Student: The target is a DUF4258 domain-containing protein from Alphaproteobacteria: MKPIVFAPQAPFKIAQRRLWSTWVERCVRQPDWIENDPTDPTVERRFAVIPEHDARVLRVAVRETEREFFVISAFFDRGARKRHAAKHL

The starting binder is a nanobody, numbered sequentially rather than by an antibody scheme: EVQLLESGGGLVQAGDSLRLSCAASGRTSRIKLYGWFRQAPGKEREFVAAIIWSLGTAYYADSVKGRFTISRDNAKNTVYLQMNSLKPEDTAIYYCAAAEEFSREYYDLEDFYDYWGQGTQVTVSS

Structure prediction before any mutation:
């Protein structure tokens, strides 16, 4: 199982809570959906609905290497659920 | 742009096994999900199996669970469908499909997929 490694300059939003680490890991390992990053072809956006946090959608930007999932950013994306549903109706 | 080429179809007897291959070429780095669909004569195309490329997580239609296995070979950019215990009702044209996204809600819908192969015929005689 590939370890999850955070970039040194990753936004500190996820470092503020221990629950963030659990949610980020869930999103990286069991995403509800995945998109390509619009600007970096080596990065993908993984999304997970977090039931224990009002069903908000966590977005994690990750780069997969042979050795790790490298997390670049993580935050709750208010519009993600609506955009995902509308795109695939 | 991605091209998909299926191979491995043919005529087999009920109970036999067959392995389909789907070779992907072009800008494959953007592909997040590969799937297999099939279309029997006079029927709508239906979902068979899908695999998340990066994670290897697989999904199956209920009608093939336990008999079919989807897998991938990263080095060859190839997806496989191992079909065991084949039945006459498995007779169909099998299509490989690829999507630049993955969705737990939509992975089994043909409209979710961006690229399609031309299909390979599988015929299972009784």
């Amino acid at each position: 199982m590939k370890p999850i490694v955070f970039a040194p300059q990753a936004p500190f939003k996820i470092a503020q809570r221990r629950l963030w680490s659990t949610w980020v890991e869930r999103c990286v390992r069991q995403p509800d959906w995945i998109e390509n990053d619009p600007t970096d072809p080596t990065v993908e956006r993984r999304f997970a609905v977090i039931p224990e946090h009002d069903a908000r959608v966590l977005r994690v930007a990750v780069r997969e290497t042979e050795r790790e999932f490298f997390v670049i950013s993580a935050f709750f994306d208010r519009g993600a659920r609506k955009r995902h549903a509308a795109k695939h109706l | 742009e991605v091209q998909l080429l299926e191979s491995g179809g043919g005529l087999v007897q009920a109970g036999d096994s067959l392995r389909l291959s789907c070779a992907a070429s072009g800008r494959t780095s953007r592909i997040k999900l590969y799937g297999w669909f099939r279309q029997a004569p006079g029927k709508e195309r239906e979902f068979v199996a899908a695999i998340i490329w990066s994670l290897g997580t697989a999904y199956y239609a209920d009608s093939v669970k336990g008999r079919f296995t989807i897998s991938r070979d990263n080095a060859k950019n190839t997806v496989y469908l191992q079909m065991n215990s084949l039945k006459p009702e498995d007779t169909a044209i099998y299509y490989c499909a690829a999507a630049e996204e993955f969705s737990r809600e939509y992975y089994d819908l043909e409209d979710f997929y961006d690229y399609w192969g031309q299909g390979t015929q599988v015929t299972v005689s009784s």

Where do they meet?

Tutor: The site includes target strands carrying D32, W33, I34, N36, E44, R46, E64 and F69, loop residues P31 and P41, and helical R29, H84 and H88. All structures and binding effects here are a model's predictions, plausible but unmeasured.

Student: What happens with I52V and S54Q in CDR2, plus Y106H in CDR3?

Tutor: The modelled interface deteriorates sharply. Binder S54 hydrogen-bonds to target R46, whereas the longer glutamine only grazes it, and binder L55 slips off target F69. V52 and H106 keep their predecessors' contacts, so the CDR2 losses may matter.

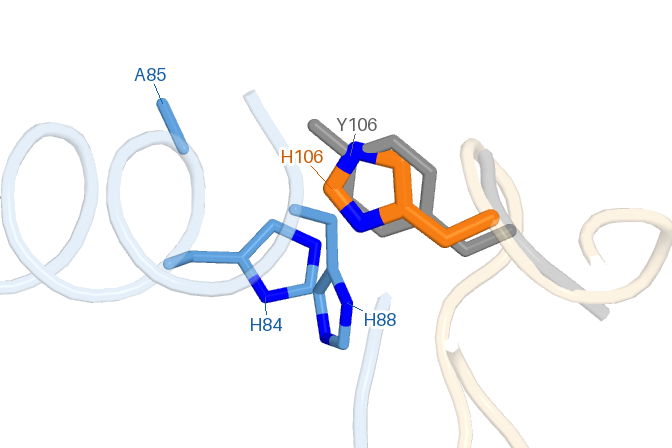
Y106H beside target H84 and H88, with the old side chain gray, the new orange and the target blue. The close-ups each come from a single predicted structure, whose polar contacts are dashed; only those that persist from model to model count as bonds in the text.

Student: And S29L in CDR1 with F112H?

Tutor: This mutant ranks better and becomes the running best. Serine hardly reaches target N36, but leucine rests against target P41, a natural nonpolar partner. Histidine keeps phenylalanine's packing against target H88 and adds a hydrogen bond. Either could help.

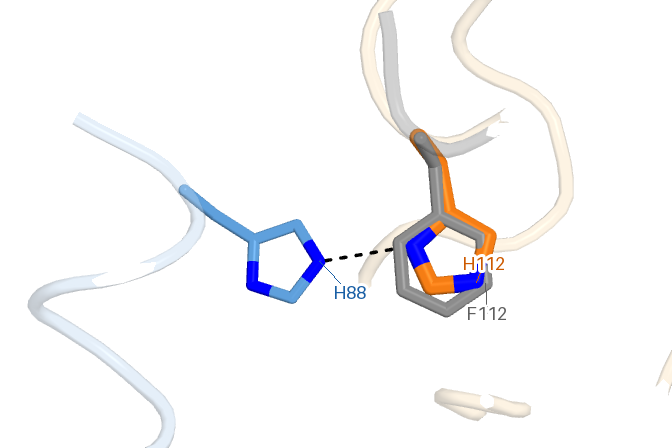
F112H beside target H88.

Student: What about K32R and D111S?

Tutor: A predicted gain, and both carry forward. Like lysine, arginine lies against target I34, hydrogen-bonds to N36 and forms a salt bridge with E44. Its broader tip also bonds to the target's P41 backbone, a plausible benefit. Position 111 has no lasting contact either way.

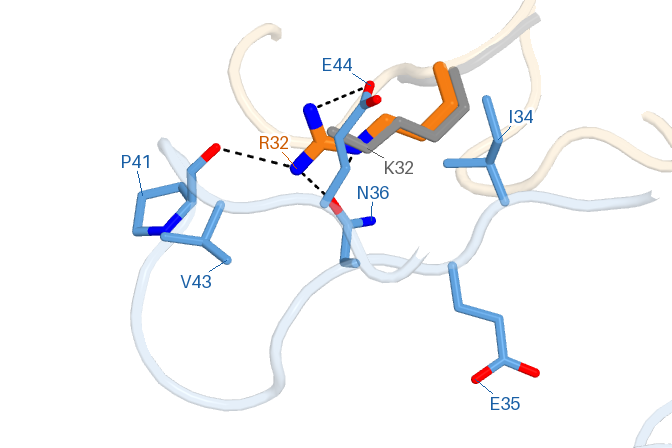
K32R among target I34, N36, P41 and E44.

Student: How do S54N and Y106F fare?

Tutor: They rank worse. In the running best, serine hydrogen-bonds to both target E44 and R46, as a hydroxyl can donate and accept; asparagine bonds only to E44. Phenylalanine preserves tyrosine's packing on target H84 and H88, though the missing hydroxyl could still matter.

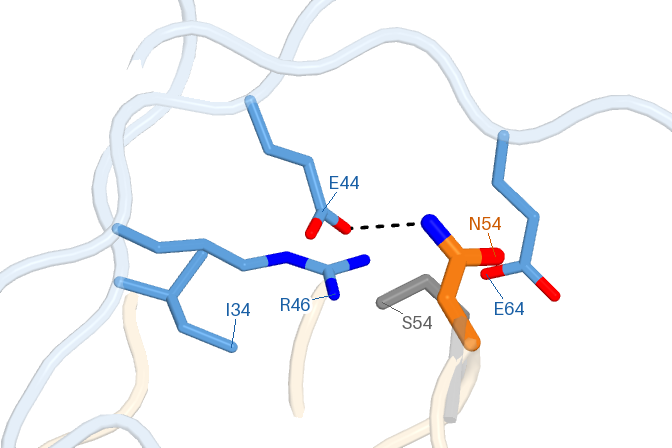
S54N near target E44, R46 and E64.

Student: What do L55V and Y106D do?

Tutor: They bring a large predicted loss. Leucine nestles against target P31, R46 and F69, while the shorter valine only skims the area. Aspartate hydrogen-bonds to target H88 but gives up tyrosine's packing on H84, and binder H112 loses its bond to H88.

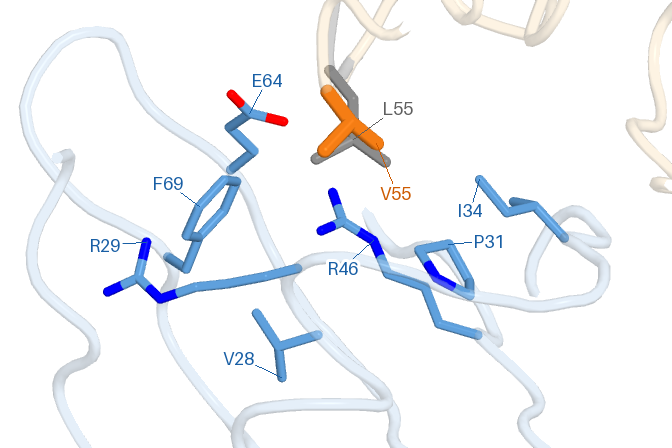
L55V near target P31, R46 and F69.

Student: And R32Y, R104K and H112Q?

Tutor: The predicted effect is strongly negative. No reliable pose emerges, so the new contacts are unknown. The original arginines form salt bridges with target E44 and D32, and the histidine bonds to H88, but the cause cannot be singled out.

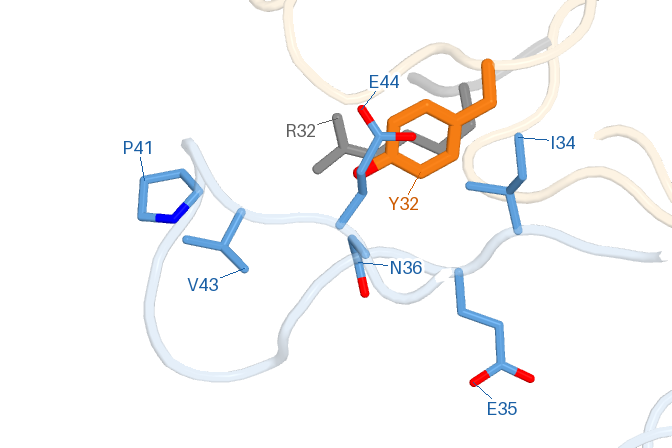
R32Y with target I34, N36 and E44.

Student: What about G56D, E100K and E101S?

Tutor: The modelled interface improves, making this the running best. Serine gives up glutamate's salt bridge with target K87 but also ends its close approach to negatively charged E35, perhaps a worthwhile trade on an acidic surface. Position 100 keeps its backbone bond to target N36, and position 56 stays without steady contact. Binder R30 also gains a bond to the target's D37 backbone.

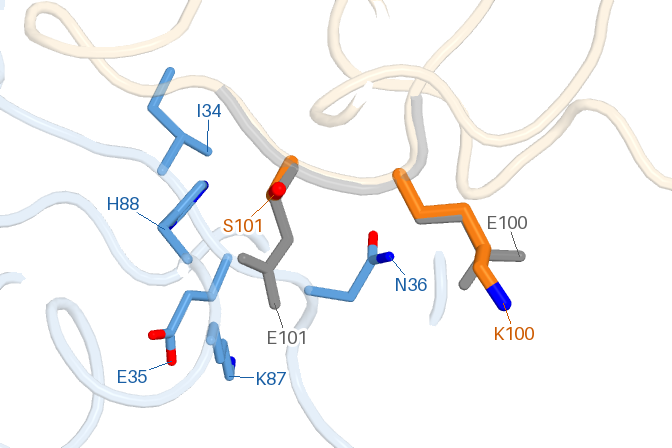
E101S and E100K near target E35, N36 and K87.

Student: What comes of F102W and Y106W?

Tutor: The mutant ranks far worse. W102 retains phenylalanine's contacts with target D32, W33 and I34 and adds P31, while W106 still meets both target histidines. However, binder L55 leaves target F69, and binder R104 no longer packs against D32. The bulkier rings may displace their neighbors.

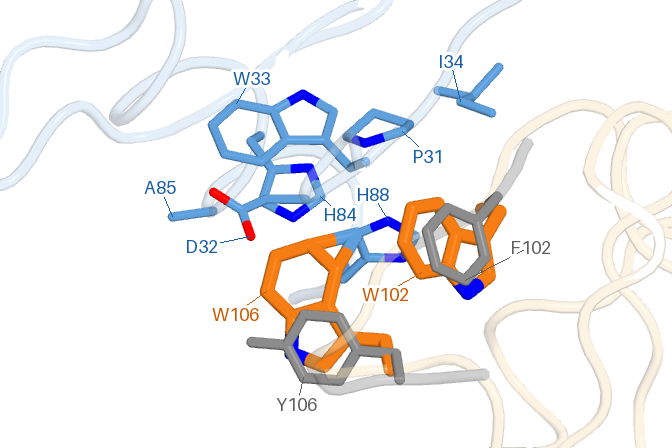
F102W and Y106W with target P31 to I34, H84 and H88.

Student: And Y106W with R104A?

Tutor: The predicted loss is large. Alanine keeps the backbone pairing with target D32, but arginine's salt bridge to it and bond to the P31 backbone disappear. That suggests the side chain matters, although tryptophan, again touching target H84 and H88, may share the blame.

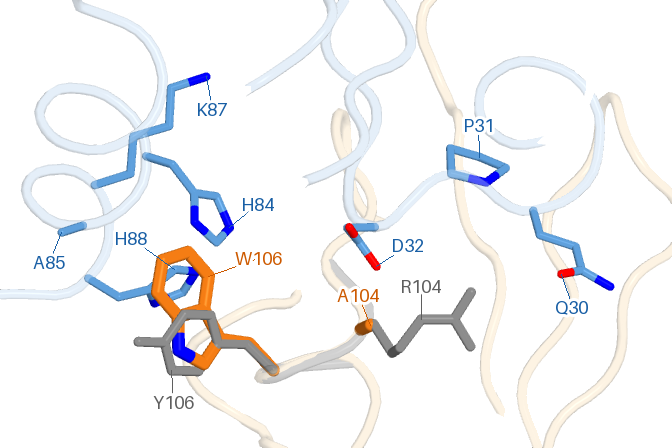
Y106W and R104A with target P31, D32, H84 and H88.

Student: What about L29S, L55V and H112F?

Tutor: The modelled interface deteriorates badly. The reversions at 29 and 112 remove packing on target P41 and the hydrogen bond to H88. Valine again falls short of target P31 and F69, which leucine reaches.

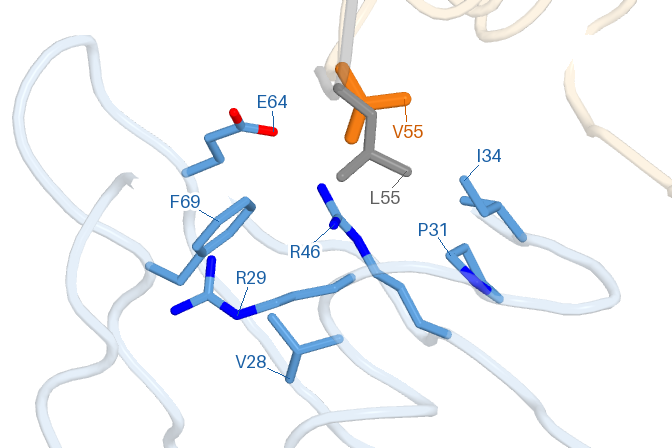
L55V with target R29, P31, R46 and F69.

Student: How about F102L, S103N and R104L?

Tutor: This ranks far worse, with no dependable pose. The original stretch pairs its backbone with target D32 and I34 and hydrogen-bonds to H84 through serine. Leucine cannot supply arginine's charge, but these changes cannot be judged separately.

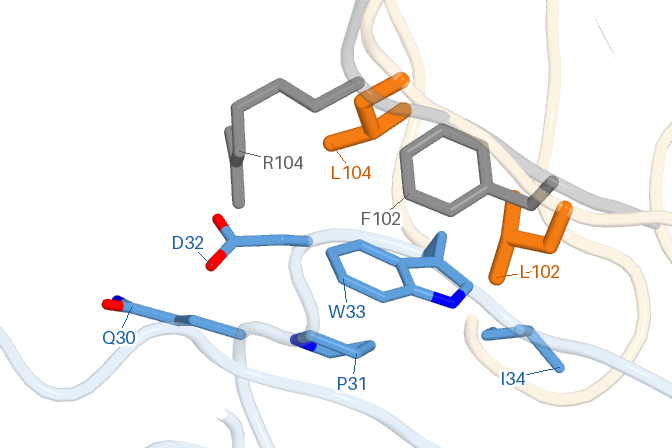
R104L and F102L near target D32 to I34, with the mutant overlaid on the earlier pose.

Student: And S54E with Y106I?

Tutor: The predicted effect is heavily negative. Glutamate replaces serine's hydrogen bonds with a salt bridge to target R46, but sits near E64, which presumably repels it. Isoleucine touches target K87 and H88, losing tyrosine's contact with H84. The whole binder shifts, breaking its R30 backbone bond to target N36.

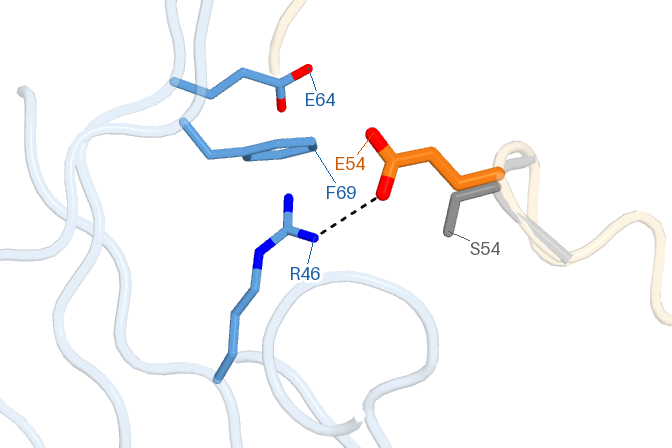
S54E near target R46 and E64, with the old binder overlaid on the new pose.

Student: What do L29R and R30F in CDR1 do?

Tutor: The ranking is essentially unchanged, so the running best stands. Arginine takes over leucine's packing on target P41. Phenylalanine loses the bond to the target's D37 backbone but keeps the backbone bond to N36 and the packing on N36 and P41. These positions seem tolerant.

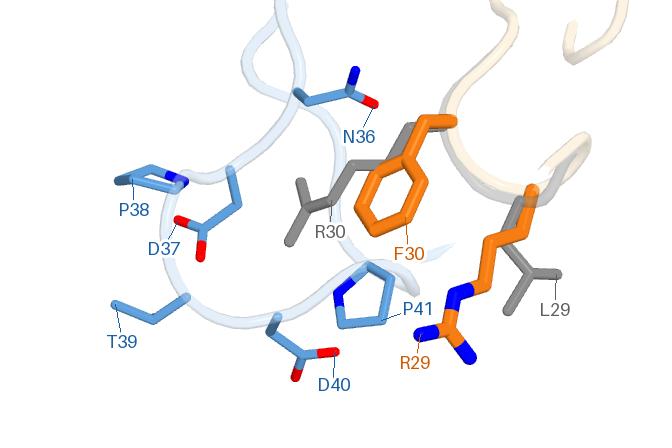
R30F and L29R beside target N36, D37 and P41.

Student: And R30L, L55Q and K100N?

Tutor: They give a steep predicted loss. Positions 30 and 100 keep their backbone bonds to target N36, though leucine drops the D37 bond. Glutamine bonds to the target's R29 backbone and still touches P31, but abandons R46 and F69, while binder S54 loses its bond to R46. This patch probably prefers a nonpolar partner.

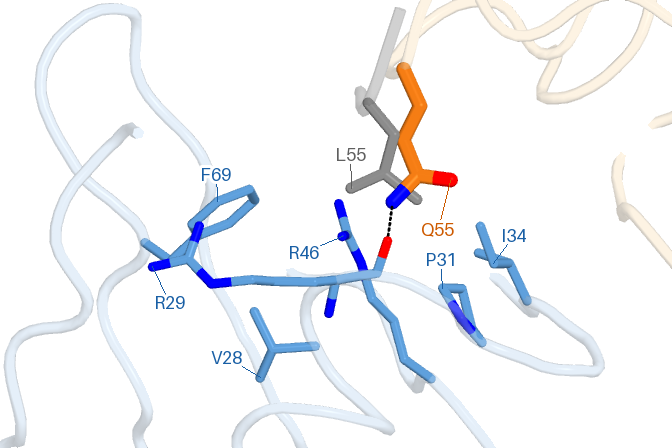
L55Q among target R29, P31, R46 and F69.

Student: What about L29A, S103D and R104L?

Tutor: The mutant ranks much worse, and its pose is too uncertain to interpret. The replaced residues touch target P41, H84 and D32, respectively. Removing a positive charge and adding a negative one near acidic D32 could be unfavorable.

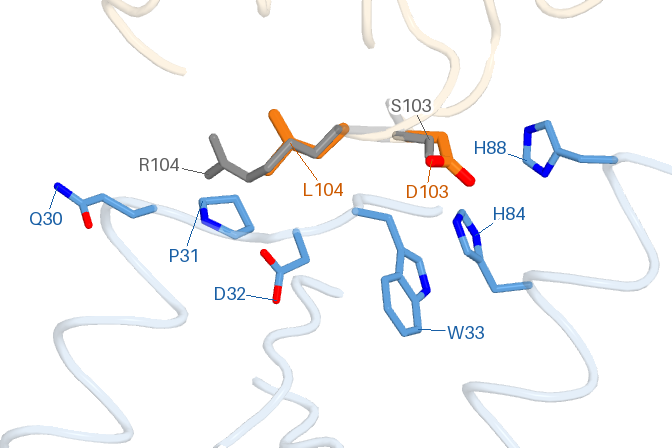
R104L and S103D near target D32 and H84, with the mutant overlaid on the earlier pose.

Student: And R32S with H112P?

Tutor: The predicted effect is negative. Serine only brushes target I34, N36 and E44, forfeiting arginine's bonds, and proline loses histidine's hold on H88. A new salt bridge from binder R72 to target E64 apparently does not compensate.

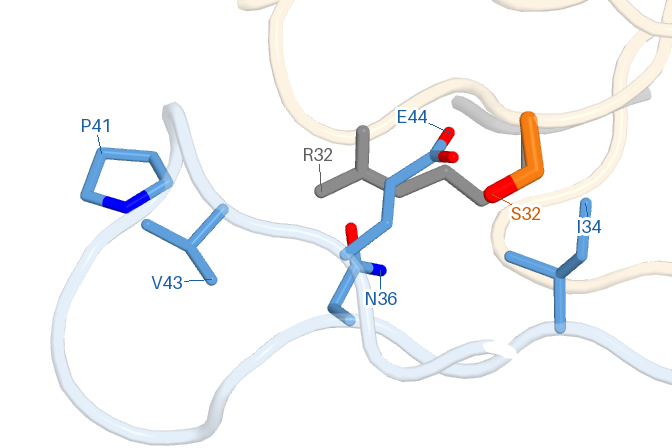
R32S near target I34, N36 and E44.

Student: Which design comes out best overall?

Tutor: The one carrying S29L, K32R, G56D, E100K, E101S, D111S and F112H. It ranks far better than the start, with a confidently predicted interface: EVQLLESGGGLVQAGDSLRLSCAASGRTLRIRLYGWFRQAPGKEREFVAAIIWSLDTAYYADSVKGRFTISRDNAKNTVYLQMNSLKPEDTAIYYCAAAKSFSREYYDLESHYDYWGQGTQVTVSS

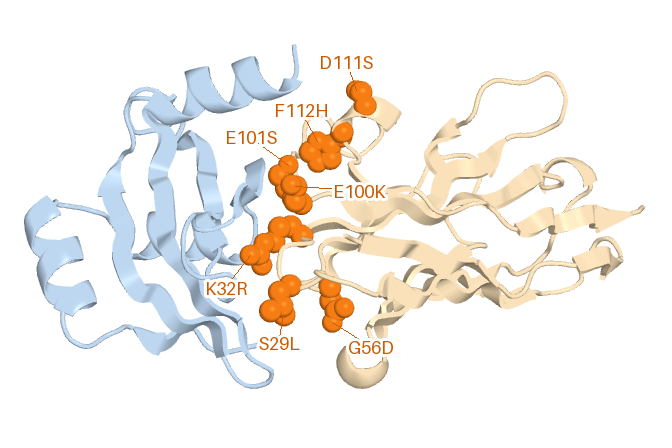
The final complex, target pale blue and binder pale orange, with changed side chains as orange spheres.

Student: So what does this target want from a binder?

Tutor: The predictions favor CDR3 backbone bonds along target D32, I34 and N36, with binder F102 packed alongside and arginines at binder 32 and 104 meeting target E44 and D32. They favor a small hydroxyl at binder 54 between target E44 and R46, and leucine at 55 reaching target P31 and F69. Facing the target's H84 and H88, they favor binder S103, Y106 and H112. Binder 29 and 30 appear more flexible, provided they cover target P41.

They disfavor acidic side chains near target E35 or E64, shortened or polar replacements for binder L55, loss of the arginines at 32 and 104, and tryptophans at 102 and 106. Because every mutant combines changes, each preference remains an inference.